# Side-chain swaps in a minibinder against a DUF952 protein

The target is a DUF952 domain-containing protein from Psychrilyobacter.

Target sequence: MIFHIVDKDYWLSQVSSGEYLTSCLDSEGFIHCSDLHKVTHVANQIYKGVKNLILLCIDEDKVHAEVKWEDLYNLNYDYPHIYGVLNIEAVISIHEFEPNEKGCFSIPNDLI

Starting binder: NLFLDKLFEEGDKAVEAVLYGIRRAAREGKISKEEAENALREILETAEKRGIPLNKSVVILARMFLWQLQESQ

Backbone model:
Amino acid sequence: MIFHIVDKDYWLSQVSSGEYLTSCLDSEGFIHCSDLHKVTHVANQIYKGVKNLILLCIDEDKVHAEVKWEDLYNLNYDYPHIYGVLNIEAVISIHEFEPNEKGCFSIPNDLI
Amino acid sequence: NLFLDKLFEEGDKAVEAVLYGIRRAAREGKISKEEAENALREILETAEKRGIPLNKSVVILARMFLWQLQESQ
């Protein structure tokens, strides 16, 4: 199970096409994901205070593109990267992902 | 800073290109990790201080690059 954080309106604009790709981040050639253990750390580092987000729960076995678990930035941790477009059927659930009053995130209650 | 004035006048796409340029320069060893962190931080702080309306995606990109540098070993 891998996770992706995205703006809700951007996601909705993409799902009508049946595929999802990140716009400006796609210049790296992959979509950034994380595991459950790191998702809130990532959110609190780069999305702190950002509203109108959703958390995509992705079954990596259903992803058509290659998924690589790798450490490209010497973070001493392997993160999952999707090397291509994300086929929508690989997304098994979607959760509201809102920061608290201090701008910090926690695992959505409906996820576990 | 005259460079930042011109950069913010060019808009979000120009800022994004500079962000990738900073990370590339650091990865290639052309600037130090500390120099790259300072440049990214200056862009974010100057935009906030001057009320420059950077696109949400550009802000997130800058934060991601800064996080990658700060936590890299």

All structures and binding outcomes here are predictions, and none comes from a measurement.

## R63I

The R63I mutant is predicted to bind far worse than the starting binder, which remains the working design. In binder helix 4, Arg63 lies against target Ile46 and hydrogen-bonds to the backbone of target Lys48. With isoleucine, the binder cannot be placed reliably, plausibly because this short side chain lacks arginine's reach and hydrogen-bond donors.

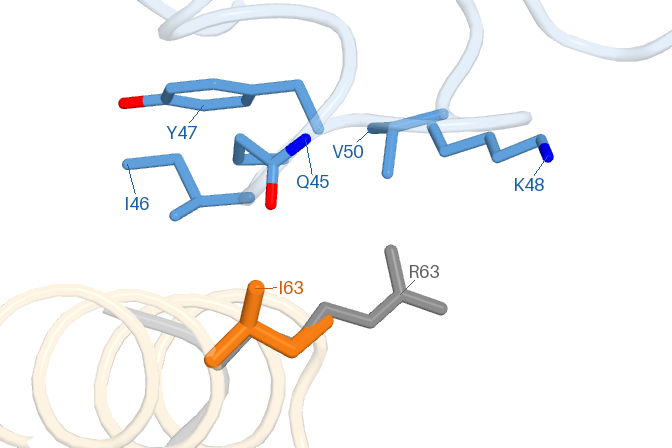
R63I overlaid on the earlier pose, with the old side chain gray, the new one orange and target Gln45, Ile46, Tyr47, Lys48 and Val50 blue. Only one of the repeated predictions is pictured each time, with dashes for its possible hydrogen bonds; the text follows the consensus of the predictions, so the two can differ.

## Q70K

Q70K is predicted to be tolerated, with no gain, and is not kept. Neither glutamine nor lysine at this helix 4 position contacts the target consistently, so the added charge appears to have no partner.

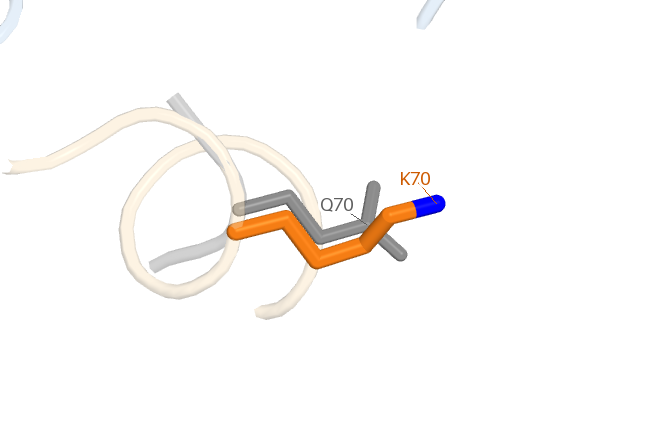
Q70K, with no target residue close enough to draw.

## S72R

With S72R, the binder is predicted to bind more weakly. Ser72, in the C-terminal loop, rests on target Asn74, which arginine only grazes. Binder Met64 gains contact with target Leu25, but binder Gln73 loses its backbone-to-backbone hydrogen bond to Asn74, suggesting that the larger residue displaces the tail. Serine stays.

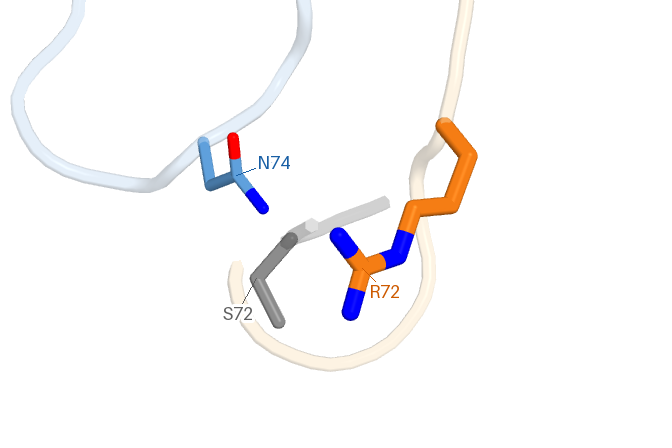
S72R near target Asn74, with the old binder overlaid on the new pose.

## R63Y+M64Y

R63Y+M64Y is predicted to be severely damaging and is discarded. It replaces both the backbone-binding arginine and Met64, which sits against target His32 and Ile46. No dependable pose results. Adjacent aromatic rings may crowd a surface that suits flexible side chains, though the two effects cannot be separated.

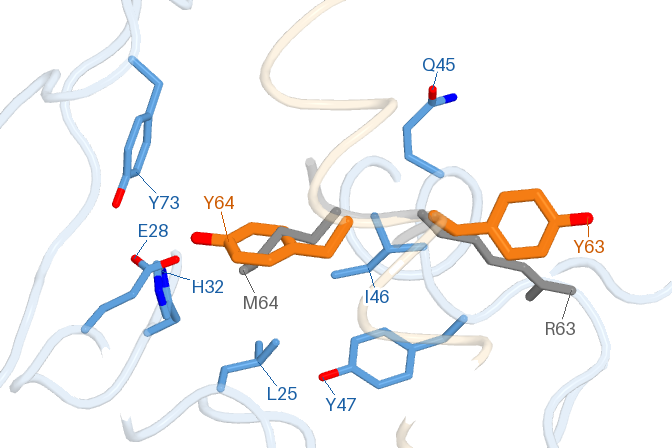
R63Y+M64Y among target Leu25, Glu28, His32, Gln45, Ile46, Tyr47 and Tyr73.

## K56M+M64I

The K56M+M64I mutant is predicted to bind worse and is dropped. Binder loop residue Lys56 forms a salt bridge with target Asp7 and leans on target Val50, whereas methionine only brushes Val50. Ile64 keeps contact with target Ile46 but loses His32, and binder Arg63 adds a hydrogen bond to the Ile46 backbone. Either swap could account for the decline.

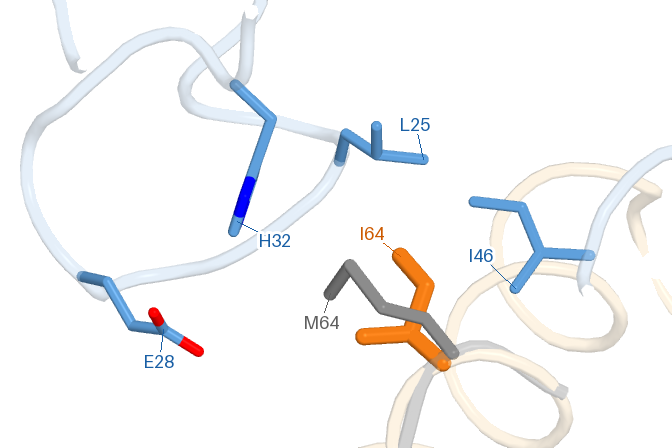
M64I beside target Leu25, Glu28, His32 and Ile46.

## D5E+Q68H

The D5E+Q68H mutant is predicted to bind more tightly and becomes the working design. In helix 4, Gln68 touches target Tyr73, while histidine meets both Tyr73 and Leu75. Position 5, in helix 1, has no persistent target contact with either side chain. The fit of the flat imidazole against these hydrophobic residues is the likelier explanation, but neither swap is tested alone.

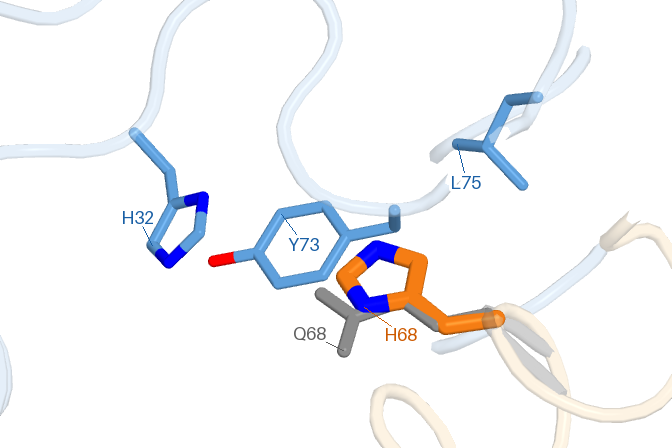
Q68H beside target His32, Tyr73 and Leu75.

## E71G

E71G is predicted to be damaging, so glutamate stays. At the end of helix 4, Glu71 hydrogen-bonds to target His41, while glycine merely skims target Tyr73, Asn74 and Leu75. Binder Trp67, His68 and Ser72 lose contact with His41, Leu75 and Asn74, respectively, although binder Ile60 gains target Val50. Besides removing a hydrogen bond, glycine may loosen the helix end.

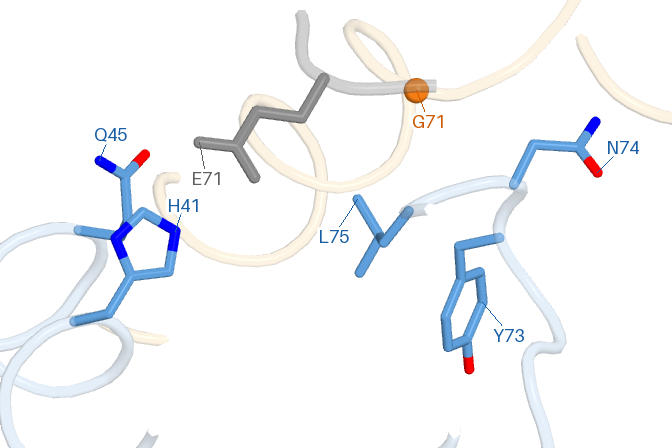
E71G with target His41, Gln45, Tyr73, Asn74 and Leu75.

## E34Q

Predicted binding is essentially unchanged by E34Q, which is not adopted. This helix 3 position makes no lasting target contact before or after, consistent with its charge mattering little.

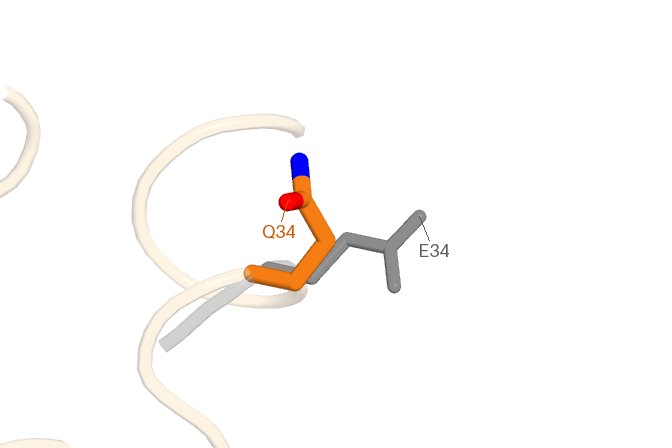
E34Q, with no target residue near enough to show.

## K56M

On its own, K56M is predicted to be tolerated, and the working design keeps lysine. Methionine preserves contact with target Val50 but gives up the salt bridge to target Asp7 and a hydrogen bond to the backbone of target Lys51. Binder Glu16 gains a hydrogen bond to target Ser27. Lysine's polar contacts thus seem dispensable, pointing to M64I as the liability in K56M+M64I, although the backgrounds differ.

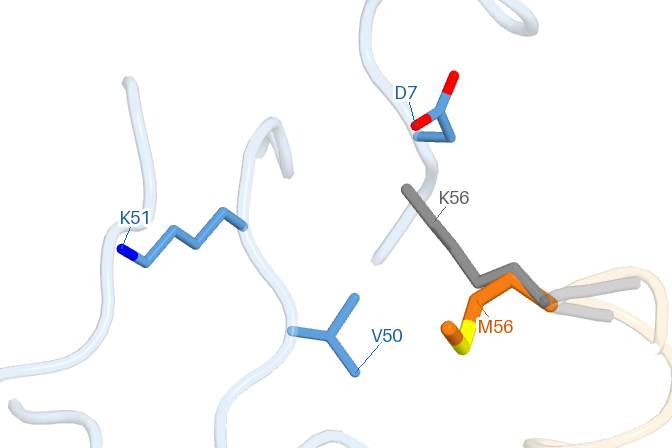
K56M beside target Asp7, Val50 and Lys51.

## W67H

The W67H mutant is predicted to bind more weakly and is set aside. From helix 4, Trp67 spans target His41, Val42, Gln45, Ile46, Leu75 and Tyr79. Histidine retains only His41, Gln45 and Ile46. Its smaller, more polar ring probably underfills the largely hydrophobic site that the indole occupies.

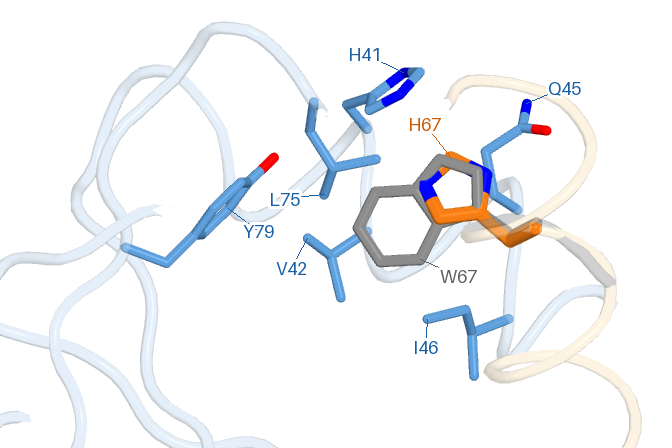
W67H among target His41, Val42, Gln45, Ile46, Leu75 and Tyr79.

## L61M+R63E

L61M+R63E is predicted to bind far worse and is not retained. Beforehand, Leu61 in helix 4 grazes target Cys24, and Arg63 engages target Ile46 and the Lys48 backbone. Afterwards, the binder's placement is uncertain. Glutamate cannot donate arginine's hydrogen bond, which fits the R63I result, but L61M may also contribute.

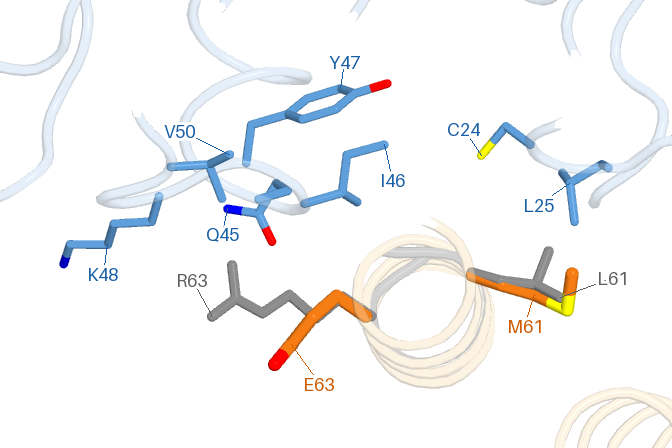
L61M+R63E with target Cys24, Leu25, Gln45, Ile46, Tyr47, Lys48 and Val50.

## E34Q+V58I

The E34Q+V58I mutant is predicted to bind about as well as the working design, which stands. Neither position 34 nor position 58, in helix 4, steadily engages the target in either form. Elsewhere, binder Glu16 gains a hydrogen bond to target Ser27, and binder Gln73 loses touch with target Asn76, with no evident net effect.

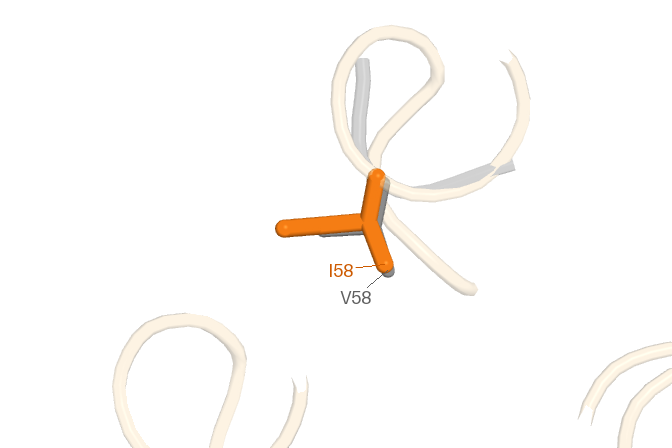
V58I, with no target residue within drawing range.

## I52V

I52V is predicted to be advantageous and joins D5E+Q68H in the working design. This loop position has no stable target contact as either isoleucine or valine. Nearby, binder Leu54 settles against target Gly49, while binder Lys56 loses its salt bridge to target Asp7 and its packing with Val50. The smaller side chain may let the loop reseat, but the contacts do not directly explain the gain.

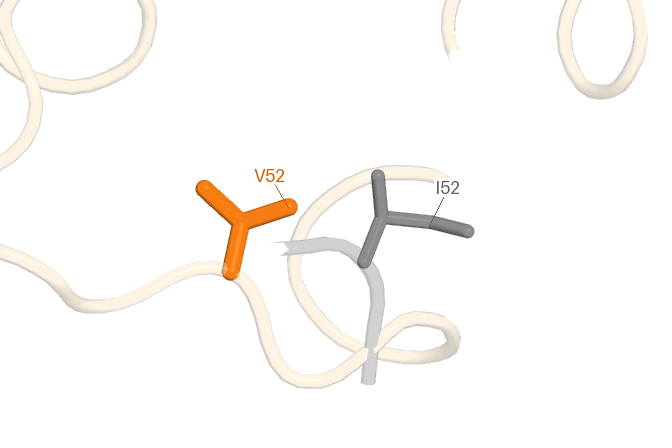
I52V, with the old binder overlaid on the new pose and no target residue close enough to draw.

## H68Y+E71Q

With H68Y+E71Q, the binder is predicted to bind much more weakly, and neither swap is kept. Tyr68 still contacts target Tyr73 and Leu75, but Gln71 rests on Leu75 instead of hydrogen-bonding to target His41. The backbone hydrogen bond between binder Gln73 and target Asn74 also disappears. The missing carboxylate, the bulkier ring or both may shift the binder's C-terminal end.

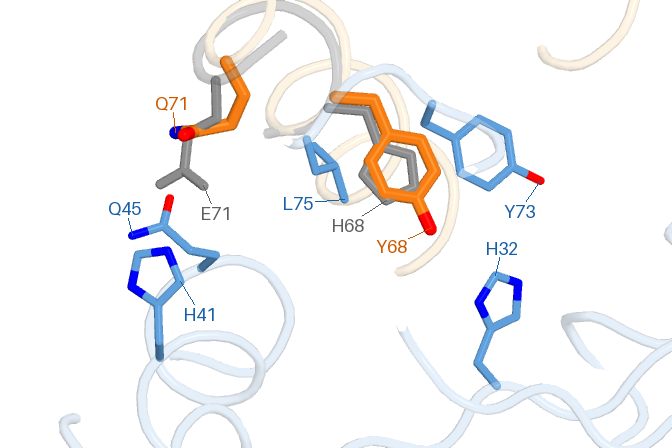
H68Y+E71Q among target His32, His41, Gln45, Tyr73 and Leu75.

## N55Q

The N55Q mutant is predicted to bind worse, so asparagine stays. Binder loop residue Asn55 lightly touches target Val50, while the longer glutamine finds no regular partner. Binder Leu54 leaves target Gly49, and binder Lys56 regains target Asp7, Val50 and the Lys51 backbone. This resembles the arrangement before I52V and suggests that the loop's seating matters more than its salt bridge.

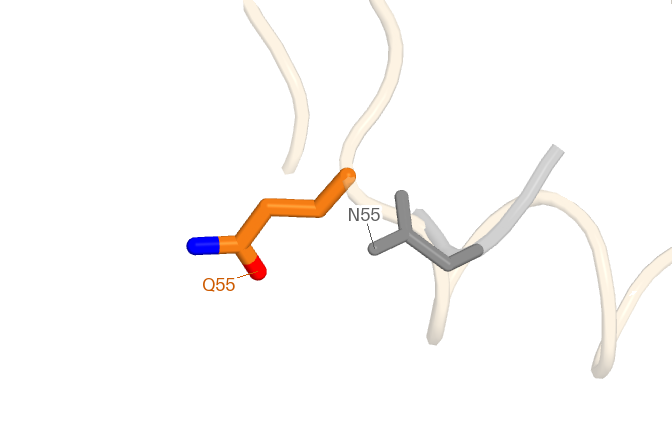
N55Q, with the old binder overlaid on the new pose and no target residue near enough to show.

## Y20N+R63Y

Y20N+R63Y is predicted to bind far more weakly and is dropped. In helix 2, Tyr20 hydrogen-bonds to target Ser27 and lies against Ser27 and Glu28, while binder Arg63 bonds to the backbones of target Ile46 and Lys48. The mutant has no reliable placement, like every other that replaces Arg63. Losing arginine may therefore suffice, leaving the effect of Y20N unknown.

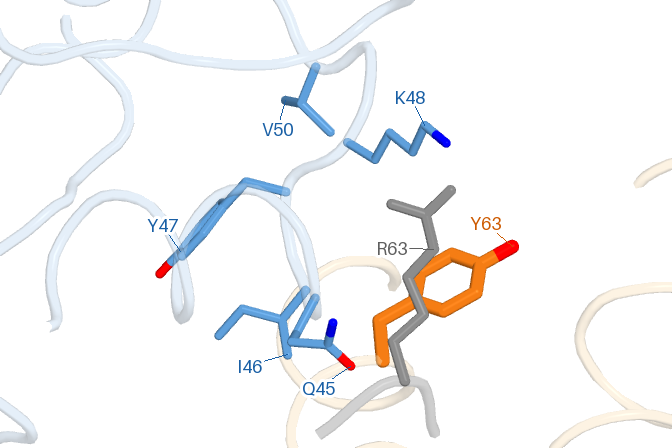
R63Y beside target Gln45, Ile46, Tyr47, Lys48 and Val50.

## R27F+S57N

R27F+S57N is predicted to be strongly damaging and is discarded. In helix 2, Arg27 skims target Leu72 and Tyr73, and phenylalanine lies more fully against Tyr73. In helix 4, asparagine loses the contact that Ser57 makes with target Cys24.

Binder Tyr20, Arg23 and Lys56 gain interactions with target Glu28, Tyr73 and Asp7, respectively. However, binder Leu54 and His68 part from target Gly49 and Leu75, and binder Arg63 loses its hydrogen bond to the backbone of target Ile46. The binder appears to shift as a whole, and either swap could be responsible.

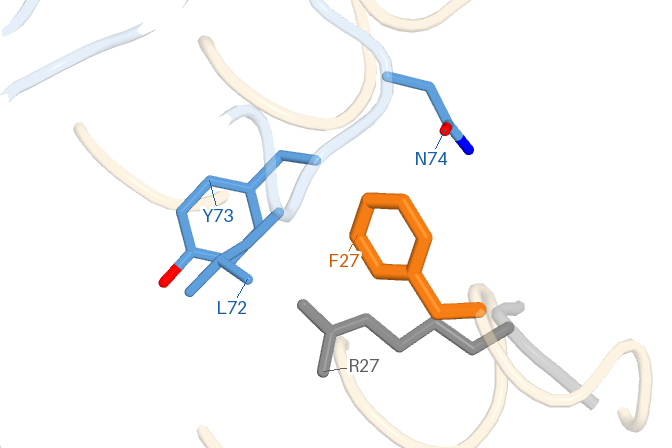
R27F beside target Leu72, Tyr73 and Asn74.

## H68I

The H68I mutant is predicted to bind far worse, so histidine stays. Isoleucine keeps target Tyr73 but loses Leu75. Binder Arg23 trades its salt bridge with target Glu28 for contact with Tyr73, binder Glu71 loses its hydrogen bond to target His41, and binder Leu54 leaves target Gly49. New bonds from binder Tyr20 and Lys56 to target Glu28 and Asp7 do not compensate. A branched side chain seems to fit poorly where the flat imidazole lies.

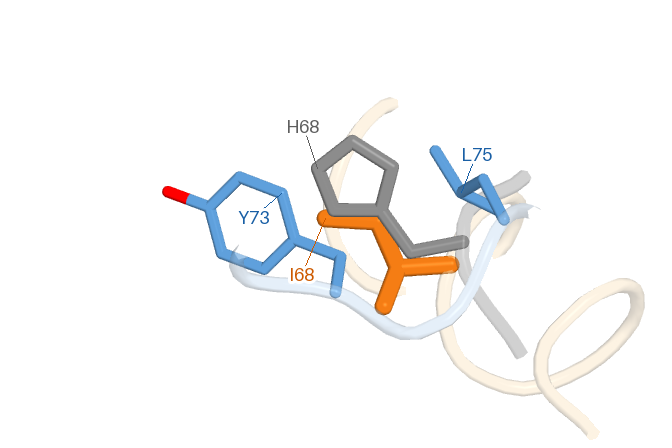
H68I beside target Tyr73 and Leu75.

## D5E+I52V+Q68H

The best design overall carries D5E+I52V+Q68H. It is predicted to bind far better than the starting binder, with a confidently modelled interface.

Final binder: NLFLEKLFEEGDKAVEAVLYGIRRAAREGKISKEEAENALREILETAEKRGVPLNKSVVILARMFLWHLQESQ

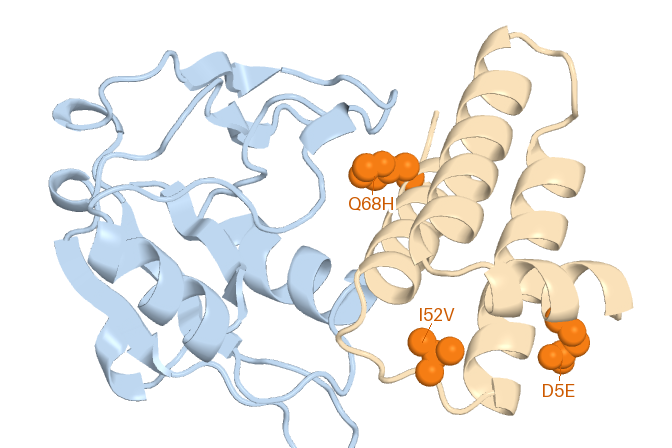
The final complex, with the target pale blue, the binder pale orange and the side chains changed by D5E+I52V+Q68H as orange spheres.

The predictions favor an interface carried by binder helix 4. Arg63 supplies a long hydrogen-bond donor for the target backbone at Ile46 and Lys48, flexible Met64 covers target His32 and Ile46, and the large indole of Trp67 spans target His41, Gln45, Leu75 and Tyr79. Compact His68 suits target Tyr73 and Leu75, and the Glu71 carboxylate pairs with target His41. At the edges, binder Tyr20 and Arg23 make polar contacts with target Ser27 and Glu28, and the binder's loops do better with the smaller Val52, Asn55 and Ser72.

The predictions disfavor replacing Arg63 or Glu71, shrinking Trp67, placing isoleucine at position 68 and probably 64, and lengthening the side chains at positions 55 and 72. Changing the charge at position 34, 56 or 70 makes little predicted difference.